# Fitting a nanobody to the antitoxin HigA

The starting design is a 116-residue nanobody directed at HigA, an addiction module antidote protein from Pseudomonadota. Every structure here, like every gain, loss or tie in binding, is a computed estimate rather than a measurement.

Target: MGRMYNPPHPGETIGEDILPALGLSVTKAAEQLGVTRVALARVIHGKAAISATMARRLEAWLNGPEDGPSAESWLRGQLAYDLRQAEQAPWPRVQPARAARGGASDTRPRAGLQGTTASSGKPSRRERSGRGSKLS

Starting nanobody: EVQLVESGGGLVQAGGSLGLSCSASGLDFRGAIMGWYRQAPGKQREFVARIFTVGLIDYADTVKGRFTISRDNAKNTVYLQMNSLKPEDTAVYYCSSRRLGGERYWGQGTLVTVSS

The predicted pose of the binder on its target:
């Protein structure tokens, strides 16, 4: 990622830097990229993320002829932007994961660990949550 | 006239770190794509890292995770922090500047030697 504290949406550089430097309109750039004008405009204005497919088009468009960013660079820029935007909000409420308890449980060969044969009905069981259980 | 002046090269042991800088003048630095390339003896000059006007960054696969490029537009300077250096990083390192649709310019280079 860049060293910028608050990275802009990576698509903004297309409208602010790339198109002016190359003397291209959004329409002509979209034609060269093989996308609709609307699709490109949404990326330029930060209304759509740069997809992997768009990143590959952007690389093909500029990397060879202009030393433009690679597809990976475009995607990393989008990732940095997206995460920074999400961090502006409070953490969502999420319950930390808890494994279901079951016969295979935790490495402790305790229970069922003694394969009593037919004895004993331990075929474990738990259909509902019940995978349950206990393990110590 | 565009001038790119690298500094910070030297001798360092494998596993060590070294920071390079490149001062630019005679160009619109903020609008330039800045980069680092390197050339080992007997080899072709190869891409190392590139940083764009809005902070998008590319690294060569061989340096990812070890090298960090950054720029300071107020000082017209681009940097390359090199960590976990290996003998195969030994090369002359060149600063590069380019604008989209324009020509590329090179510095004179700074030698980095990584000893075992």
């Amino acid at each position: 990622m860049g060293r910028m504290y608050n990275p802009p949406h990576p698509g903004e550089t297309i409208g602010e830097d790339i198109l002016p430097a190359l003397g291209l309109s959004v329409t002509k750039a979209a034609e060269q990229l093989g996308v609709t004008r609307v699709a490109l405009a949404r990326v330029i204005h930060g209304k759509a993320a740069i997809s992997a497919t768009m990143a590959r088009r952007l690389e093909a468009w500029l990397n060879g002829p202009e030393d433009g960013p690679s597809a990976e660079s475009w995607l990393r820029g989008q990732l940095a932007y997206d995460l920074r935007q999400a961090e502006q909000a409070p953490w969502p409420r999420v319950q930390p994961a808890r494994a279901a308890r079951g016969g295979a449980s935790d490495t402790r060969p305790r229970a069922g660990l003694q394969g009593t044969t037919a004895s004993s009905g331990k075929p474990s069981r738990r259909e509902r949550s019940g995978r349950g259980s206990k393990l110590s | 006239e565009v001038q790119l002046v690298e500094s910070g090269g030297g001798l360092v042991q494998a596993g060590g770190s070294l920071g390079l800088s490149c001062s630019a003048s005679g160009l619109d630095f903020r609008g330039a794509i800045m980069g680092w390339y390197r050339q080992a003896p007997g080899k072709q000059r190869e891409f190392v890292a590139r940083i764009f006007t809005v902070g998008l960054i590319d690294y060569a696969d061989t340096v990812k995770g070890r090298f960090t490029i950054s720029r300071d537009n107020a000082k017209n300077t681009v940097y390359l922090q090199m960590n976990s250096l290996k003998p195969e990083d030994t090369a002359v390192y060149y600063c590069s500047s380019r604008r989209l649709g324009g020509e590329r310019y090179w510095g004179q280079g700074t030698l980095v030697t990584v000893s075992s």

Residues are numbered sequentially along each chain, not by an antibody scheme.

The binder sits against a target loop and nearby helices. Its R50, R98 and R104 form salt bridges with target D67, while F52 and L56 lie against target P69. Binder D58 hydrogen-bonds to target S70, and binder L100 reaches target I18. Each candidate is made from, and compared with, the best design so far, called the parent sequence.

## Candidate 1: R98M

Q: Binder R98, in CDR3, forms salt bridges with target E66 and D67 and hydrogen-bonds to the P65 backbone. Does R98M bring about stronger predicted binding?

A: No, predicted binding weakens, and the parent sequence stays. The binder shifts, and M98 merely rests against target D67. Methionine is long but uncharged, so it probably cannot satisfy this acidic loop.

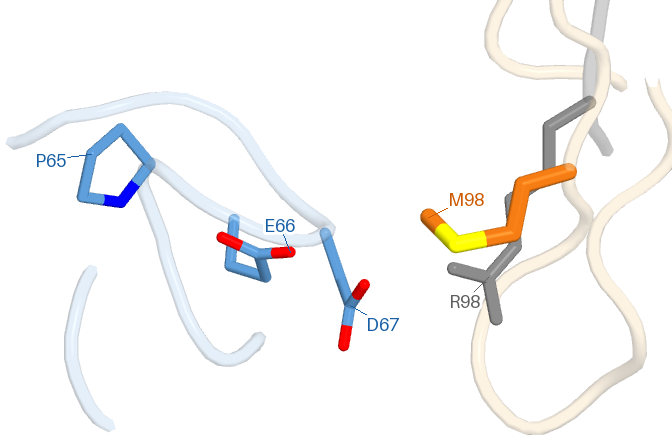
R98M beside target P65, E66 and D67, with the old side chain gray, the new one orange and the target blue. These views use one predicted model apiece and draw its polar contacts as dashes; the text counts only contacts that most of the models share.

## Candidate 2: R50S

Q: Binder R50, in CDR2, lies against target D67 in a salt bridge. With R50S, is the binder predicted to become less sticky?

A: No, it is predicted to become stickier, and R50S joins the parent sequence. The pose shifts and S50 hydrogen-bonds to the target's P65 backbone. Binder I33 now meets target D67 and G68, and binder Y37 bonds to target E66. A small side chain may let the loop settle closer, outweighing the lost salt bridge.

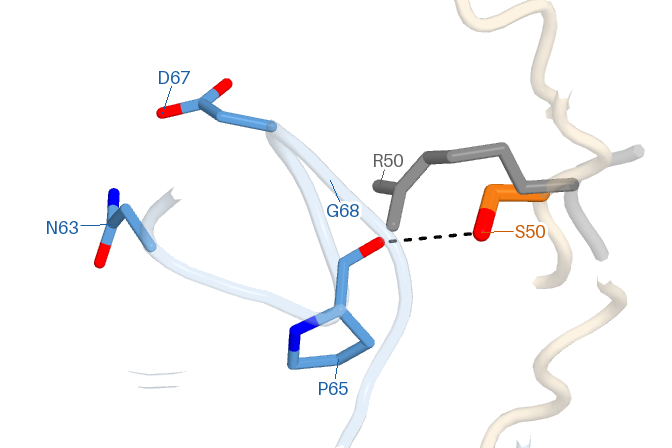
R50S with target N63, P65, D67 and G68.

## Candidate 3: L56E+D58P+L100M

Q: In CDR2, binder L56 touches target P69 and W74, while D58 touches target P65 and hydrogen-bonds to S70 and S73. In CDR3, L100 touches target I18 and L22. If the binder carried L56E+D58P+L100M, would predicted binding get stronger?

A: No, it would be far weaker in the model, so the changes are dropped. No reliable pose emerges. Glutamate brings charge to a nonpolar patch and proline cannot supply aspartate's hydrogen bonds, but the blame cannot be divided.

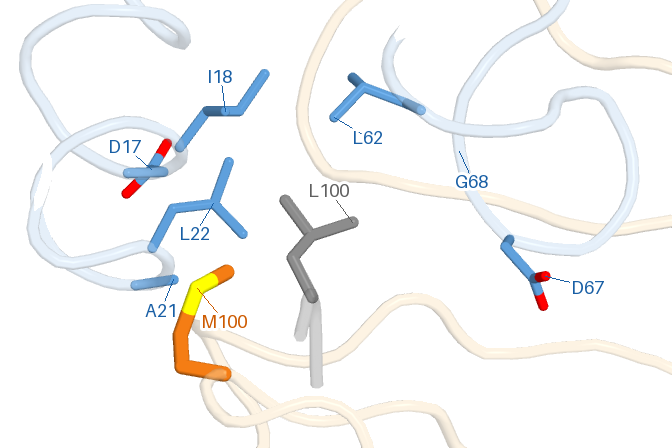
L100M laid onto the earlier pose, with target D17, I18, A21, L22, L62, D67 and G68.

## Candidate 4: R99Y

Q: Binder R99, in CDR3, only grazes target A21. Is the R99Y variant predicted to bind less well than the parent sequence?

A: No, about as well in the model, and R99 stays. Y99 makes no lasting target contact, which suggests that this side chain contributes little.

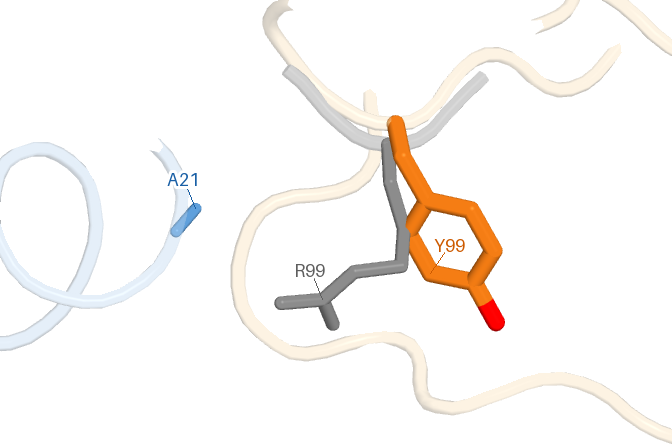
R99Y near target A21.

## Candidate 5: L56R+R99S

Q: Binder L56 rests on target P69 and W74, and binder R99 brushes target A21. Does L56R+R99S do anything to predicted binding?

A: Yes, it greatly weakens predicted binding, and is discarded. The binder adopts a different pose, with R56 in a salt bridge to target D17 and S99 making no steady contact. Since position 99 tolerated tyrosine, losing the nonpolar leucine is the likelier cause, though it is not tested alone.

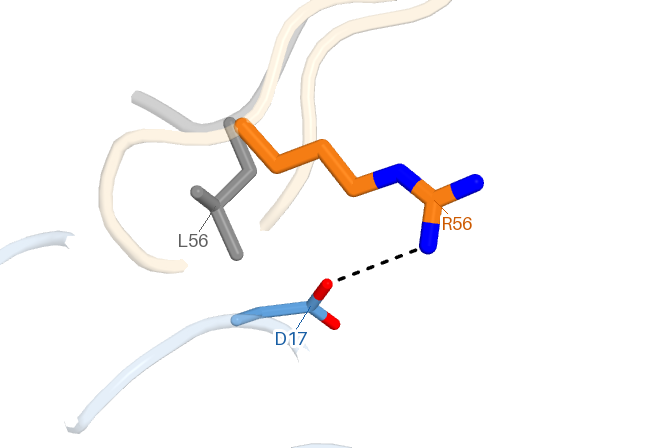
L56R near target D17, with the old binder laid onto the new pose.

## Candidate 6: V54E+D58N+G101Y

Q: Binder V54, in CDR2, now has no steady contact, D58 bonds to target S70 and S73, and G101, in CDR3, skims target L22. What does V54E+D58N+G101Y do to the predicted strength of the complex?

A: It sharply lowers the predicted strength, so the parent sequence stands. The model finds no dependable placement. Asparagine alters the hydrogen bonding at 58 and tyrosine adds considerable bulk at 101, but any of the changes could be responsible.

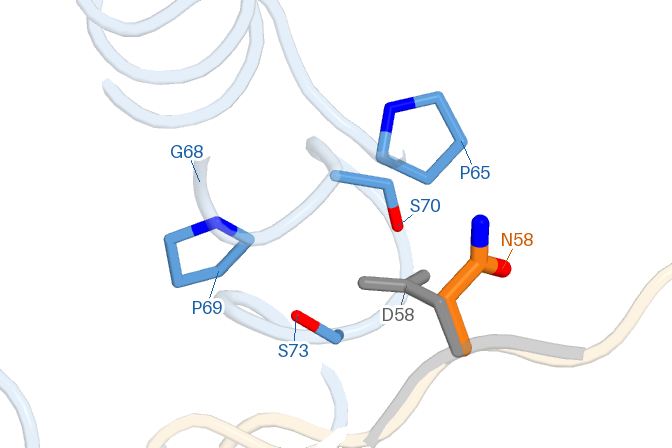
D58N laid onto the earlier pose, with target P65, G68, P69, S70 and S73.

## Candidate 7: R30K+L56Y+D58H

Q: Binder R30, in CDR1, forms salt bridges with target E16 and D17. Binder L56 covers target P69 and W74, and D58 bonds to target S70 and S73. Does R30K+L56Y+D58H bring about stronger predicted binding?

A: No, predicted binding falls steeply, and none is kept. The pose is too uncertain to read contacts from. Lysine preserves the charge at 30, so the bulky rings at 56 and 58 seem the likelier trouble.

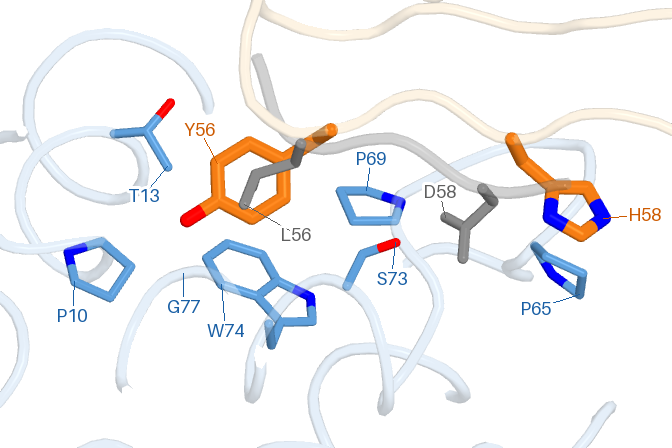
L56Y+D58H with target P10, T13, P65, P69, S73, W74 and G77.

## Candidate 8: S50L+R98N

Q: Binder S50 bonds to the target's P65 backbone, and binder R98 pairs with target D67. With S50L+R98N, does the modelled binder become less sticky?

A: Yes, it is predicted to be much less sticky, and both changes are dropped. L50 leans on target E66, N98 has no steady contact, and the I33 and Y37 contacts that came with R50S disappear. Added bulk at 50 and lost charge at 98 may both hurt.

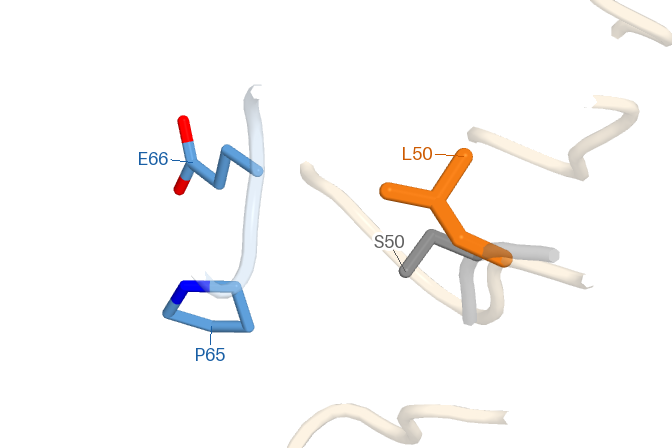
S50L with target P65 and E66.

## Candidate 9: D58S

Q: Binder D58 touches target P65 and hydrogen-bonds to S73 and to both the backbone and side chain of S70. If the binder carried D58S, would predicted binding get stronger?

A: No, it would weaken greatly in the model, so D58 stays. S58 still bonds to target S70, but loses the S73 bond and the close fit against P65 and S70. Aspartate's reach and charged, two-oxygen tip probably matter here. Changing D58 may also have contributed to the losses in candidates 3, 6 and 7.

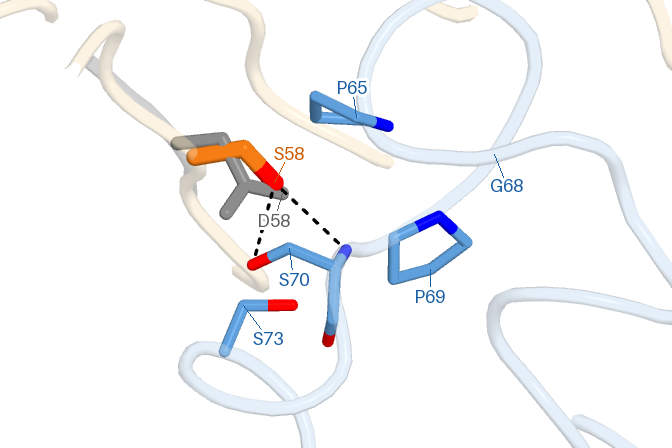
D58S with target P65, G68, P69, S70 and S73.

## Candidate 10: S50G+L56Q+L100R

Q: Binder S50 bonds to the target's P65 backbone, L56 meets target P69 and W74, and L100 meets target I18 and L22. Is the S50G+L56Q+L100R variant predicted to bind less well?

A: Yes, far less well in the model, and it is set aside. No trustworthy pose results. Replacing both leucines with polar residues plausibly spoils their nonpolar contacts, although the loss of serine's hydroxyl cannot be excluded.

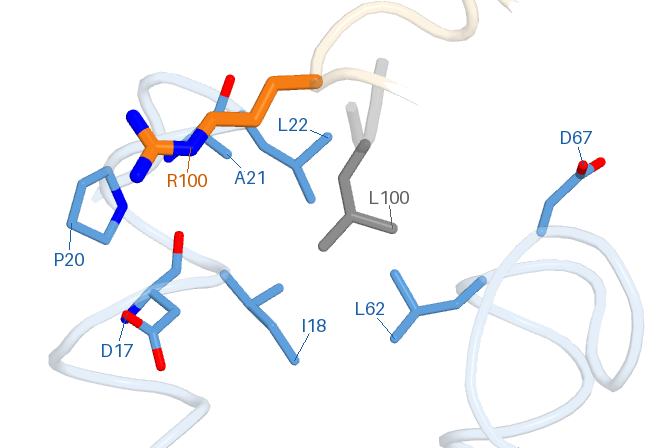
L100R laid onto the earlier pose, with target D17, I18, P20, A21, L22, L62 and D67.

## Candidate 11: S50E

Q: Binder S50 hydrogen-bonds to the target's P65 backbone, next to acidic E66 and D67. Does S50E do anything to predicted binding?

A: Yes, it weakens predicted binding, so S50 remains. The binder takes a different pose, in which E50 pairs with target R126, far along the chain. A larger, negative side chain is probably unwelcome beside the acidic loop.

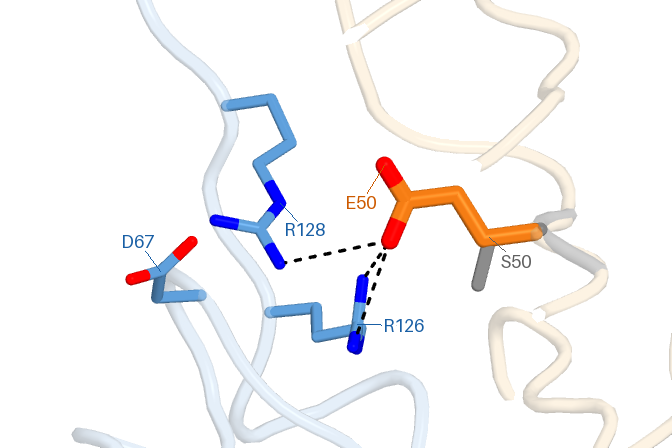
S50E with target D67, R126 and R128, the old binder laid onto the new pose.

## Candidate 12: V54P+G55A+R98K

Q: Binder V54 and G55, in CDR2, have no steady target contacts, while R98 forms a salt bridge with target D67. What does V54P+G55A+R98K do to the predicted strength of the complex?

A: It raises the predicted strength, and all three enter the parent sequence. P54 rests against target M4, and A55 lightly brushes target M4, S73 and G77. K98 keeps a positive charge against target D67, though without a salt bridge in this model. Proline and alanine may stiffen CDR2 while adding contact, but no single change can be credited.

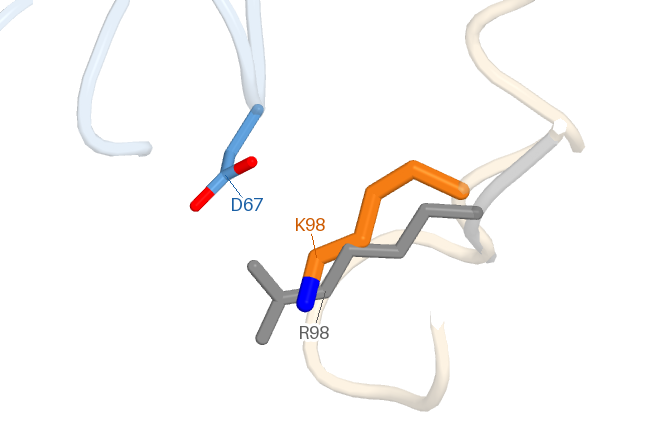
R98K beside target D67, with the old binder laid onto the new pose.

## Candidate 13: S50R

Q: Binder S50 still bonds to the target's P65 backbone. Does S50R, which restores the starting residue, bring about stronger predicted binding?

A: No, predicted binding weakens, and serine is kept. The pose shifts, R50 bonds to the backbone of target G64 and D67, and binder K98 gains a salt bridge to D67. However, binder framework residues Y37 and F47 lose hold of target E66 and P65, respectively. Arginine's bulk seems to keep the loop off the framework.

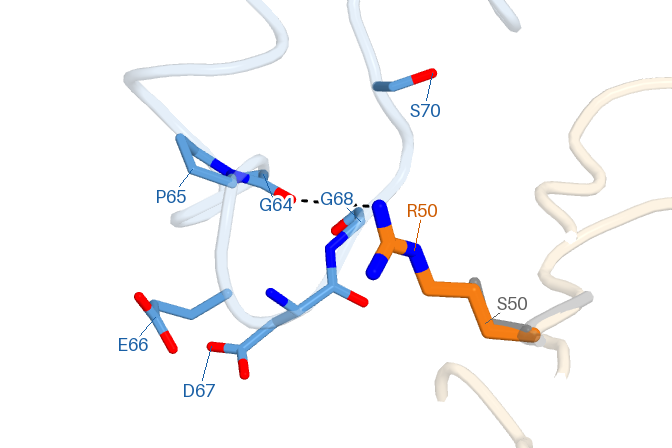
S50R with target G64, P65, E66, D67, G68 and S70.

## Candidate 14: I33V+G101T

Q: Binder I33, in CDR1, touches target G68, and binder G101 grazes target L22. With I33V+G101T, is the binder predicted to become less sticky?

A: No, it is predicted to be stickier, and both changes are carried forward. V33 meets target P69, and T101 makes a backbone hydrogen bond with target N63. Binder Y37 and F47 now engage target D67, while F47 leaves P65 and E66, and S50 loses its P65 bond. The smaller valine may let the loop reseat, but its effect cannot be separated from threonine's.

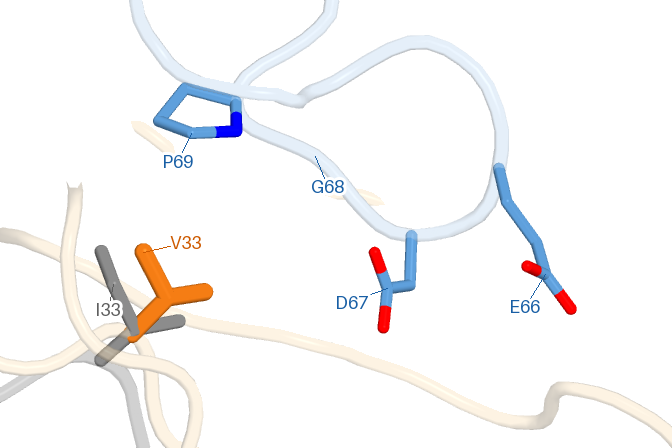
I33V with target E66, D67, G68 and P69.

## Candidate 15: G31L

Q: Binder G31, in CDR1, lies just within reach of target A21. If the binder carried G31L, would predicted binding get stronger?

A: No, it would weaken in the model, so G31 stays. L31 touches target D17 and A21, but binder F52 loses target D17, and binder L100 loses target L22 and L62. The added bulk appears to displace more useful contacts.

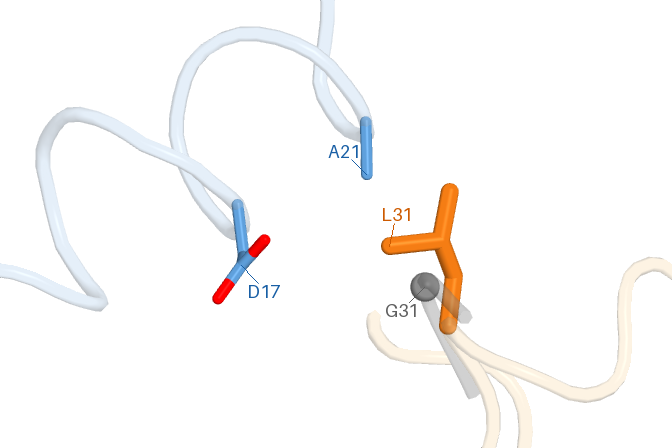
G31L with target D17 and A21.

## What the target wants

The best design overall is candidate 14, which carries I33V+R50S+V54P+G55A+R98K+G101T. It has a confidently modelled interface and is predicted to bind far better than the start.

Final nanobody: EVQLVESGGGLVQAGGSLGLSCSASGLDFRGAVMGWYRQAPGKQREFVASIFTPALIDYADTVKGRFTISRDNAKNTVYLQMNSLKPEDTAVYYCSSKRLTGERYWGQGTLVTVSS

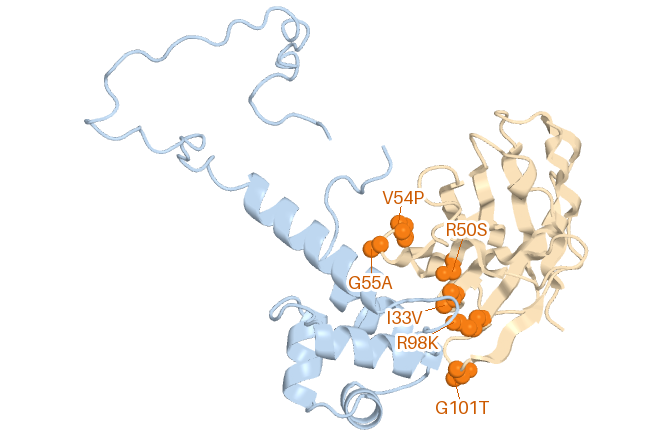
The final complex, with the target pale blue, the binder pale orange and side chains that differ from the start as orange spheres.

The predictions favor surrounding target D67. Binder K98 and R104 supply positive charge, Y37 and F47 lie against it, and a small, polar S50 bonds to its backbone. Aspartate is favored at binder position 58, bonding to target S70.

Nonpolar side chains carry much of the rest: binder L56 on target P69 and W74, V33 on P69, F52 on I18, and L100 on I18, L22 and L62. Both leucines were only ever replaced alongside other changes, so the case for them is less direct. Binder R30 adds a salt bridge to target D17, and the backbones of L100 and T101 bond to target N63.

The predictions argue against bulk at binder positions 31 and 50, negative charge at 50, an uncharged residue at 98, and replacing D58. Beside this target's loop, they favor a close fit even at the cost of a salt bridge.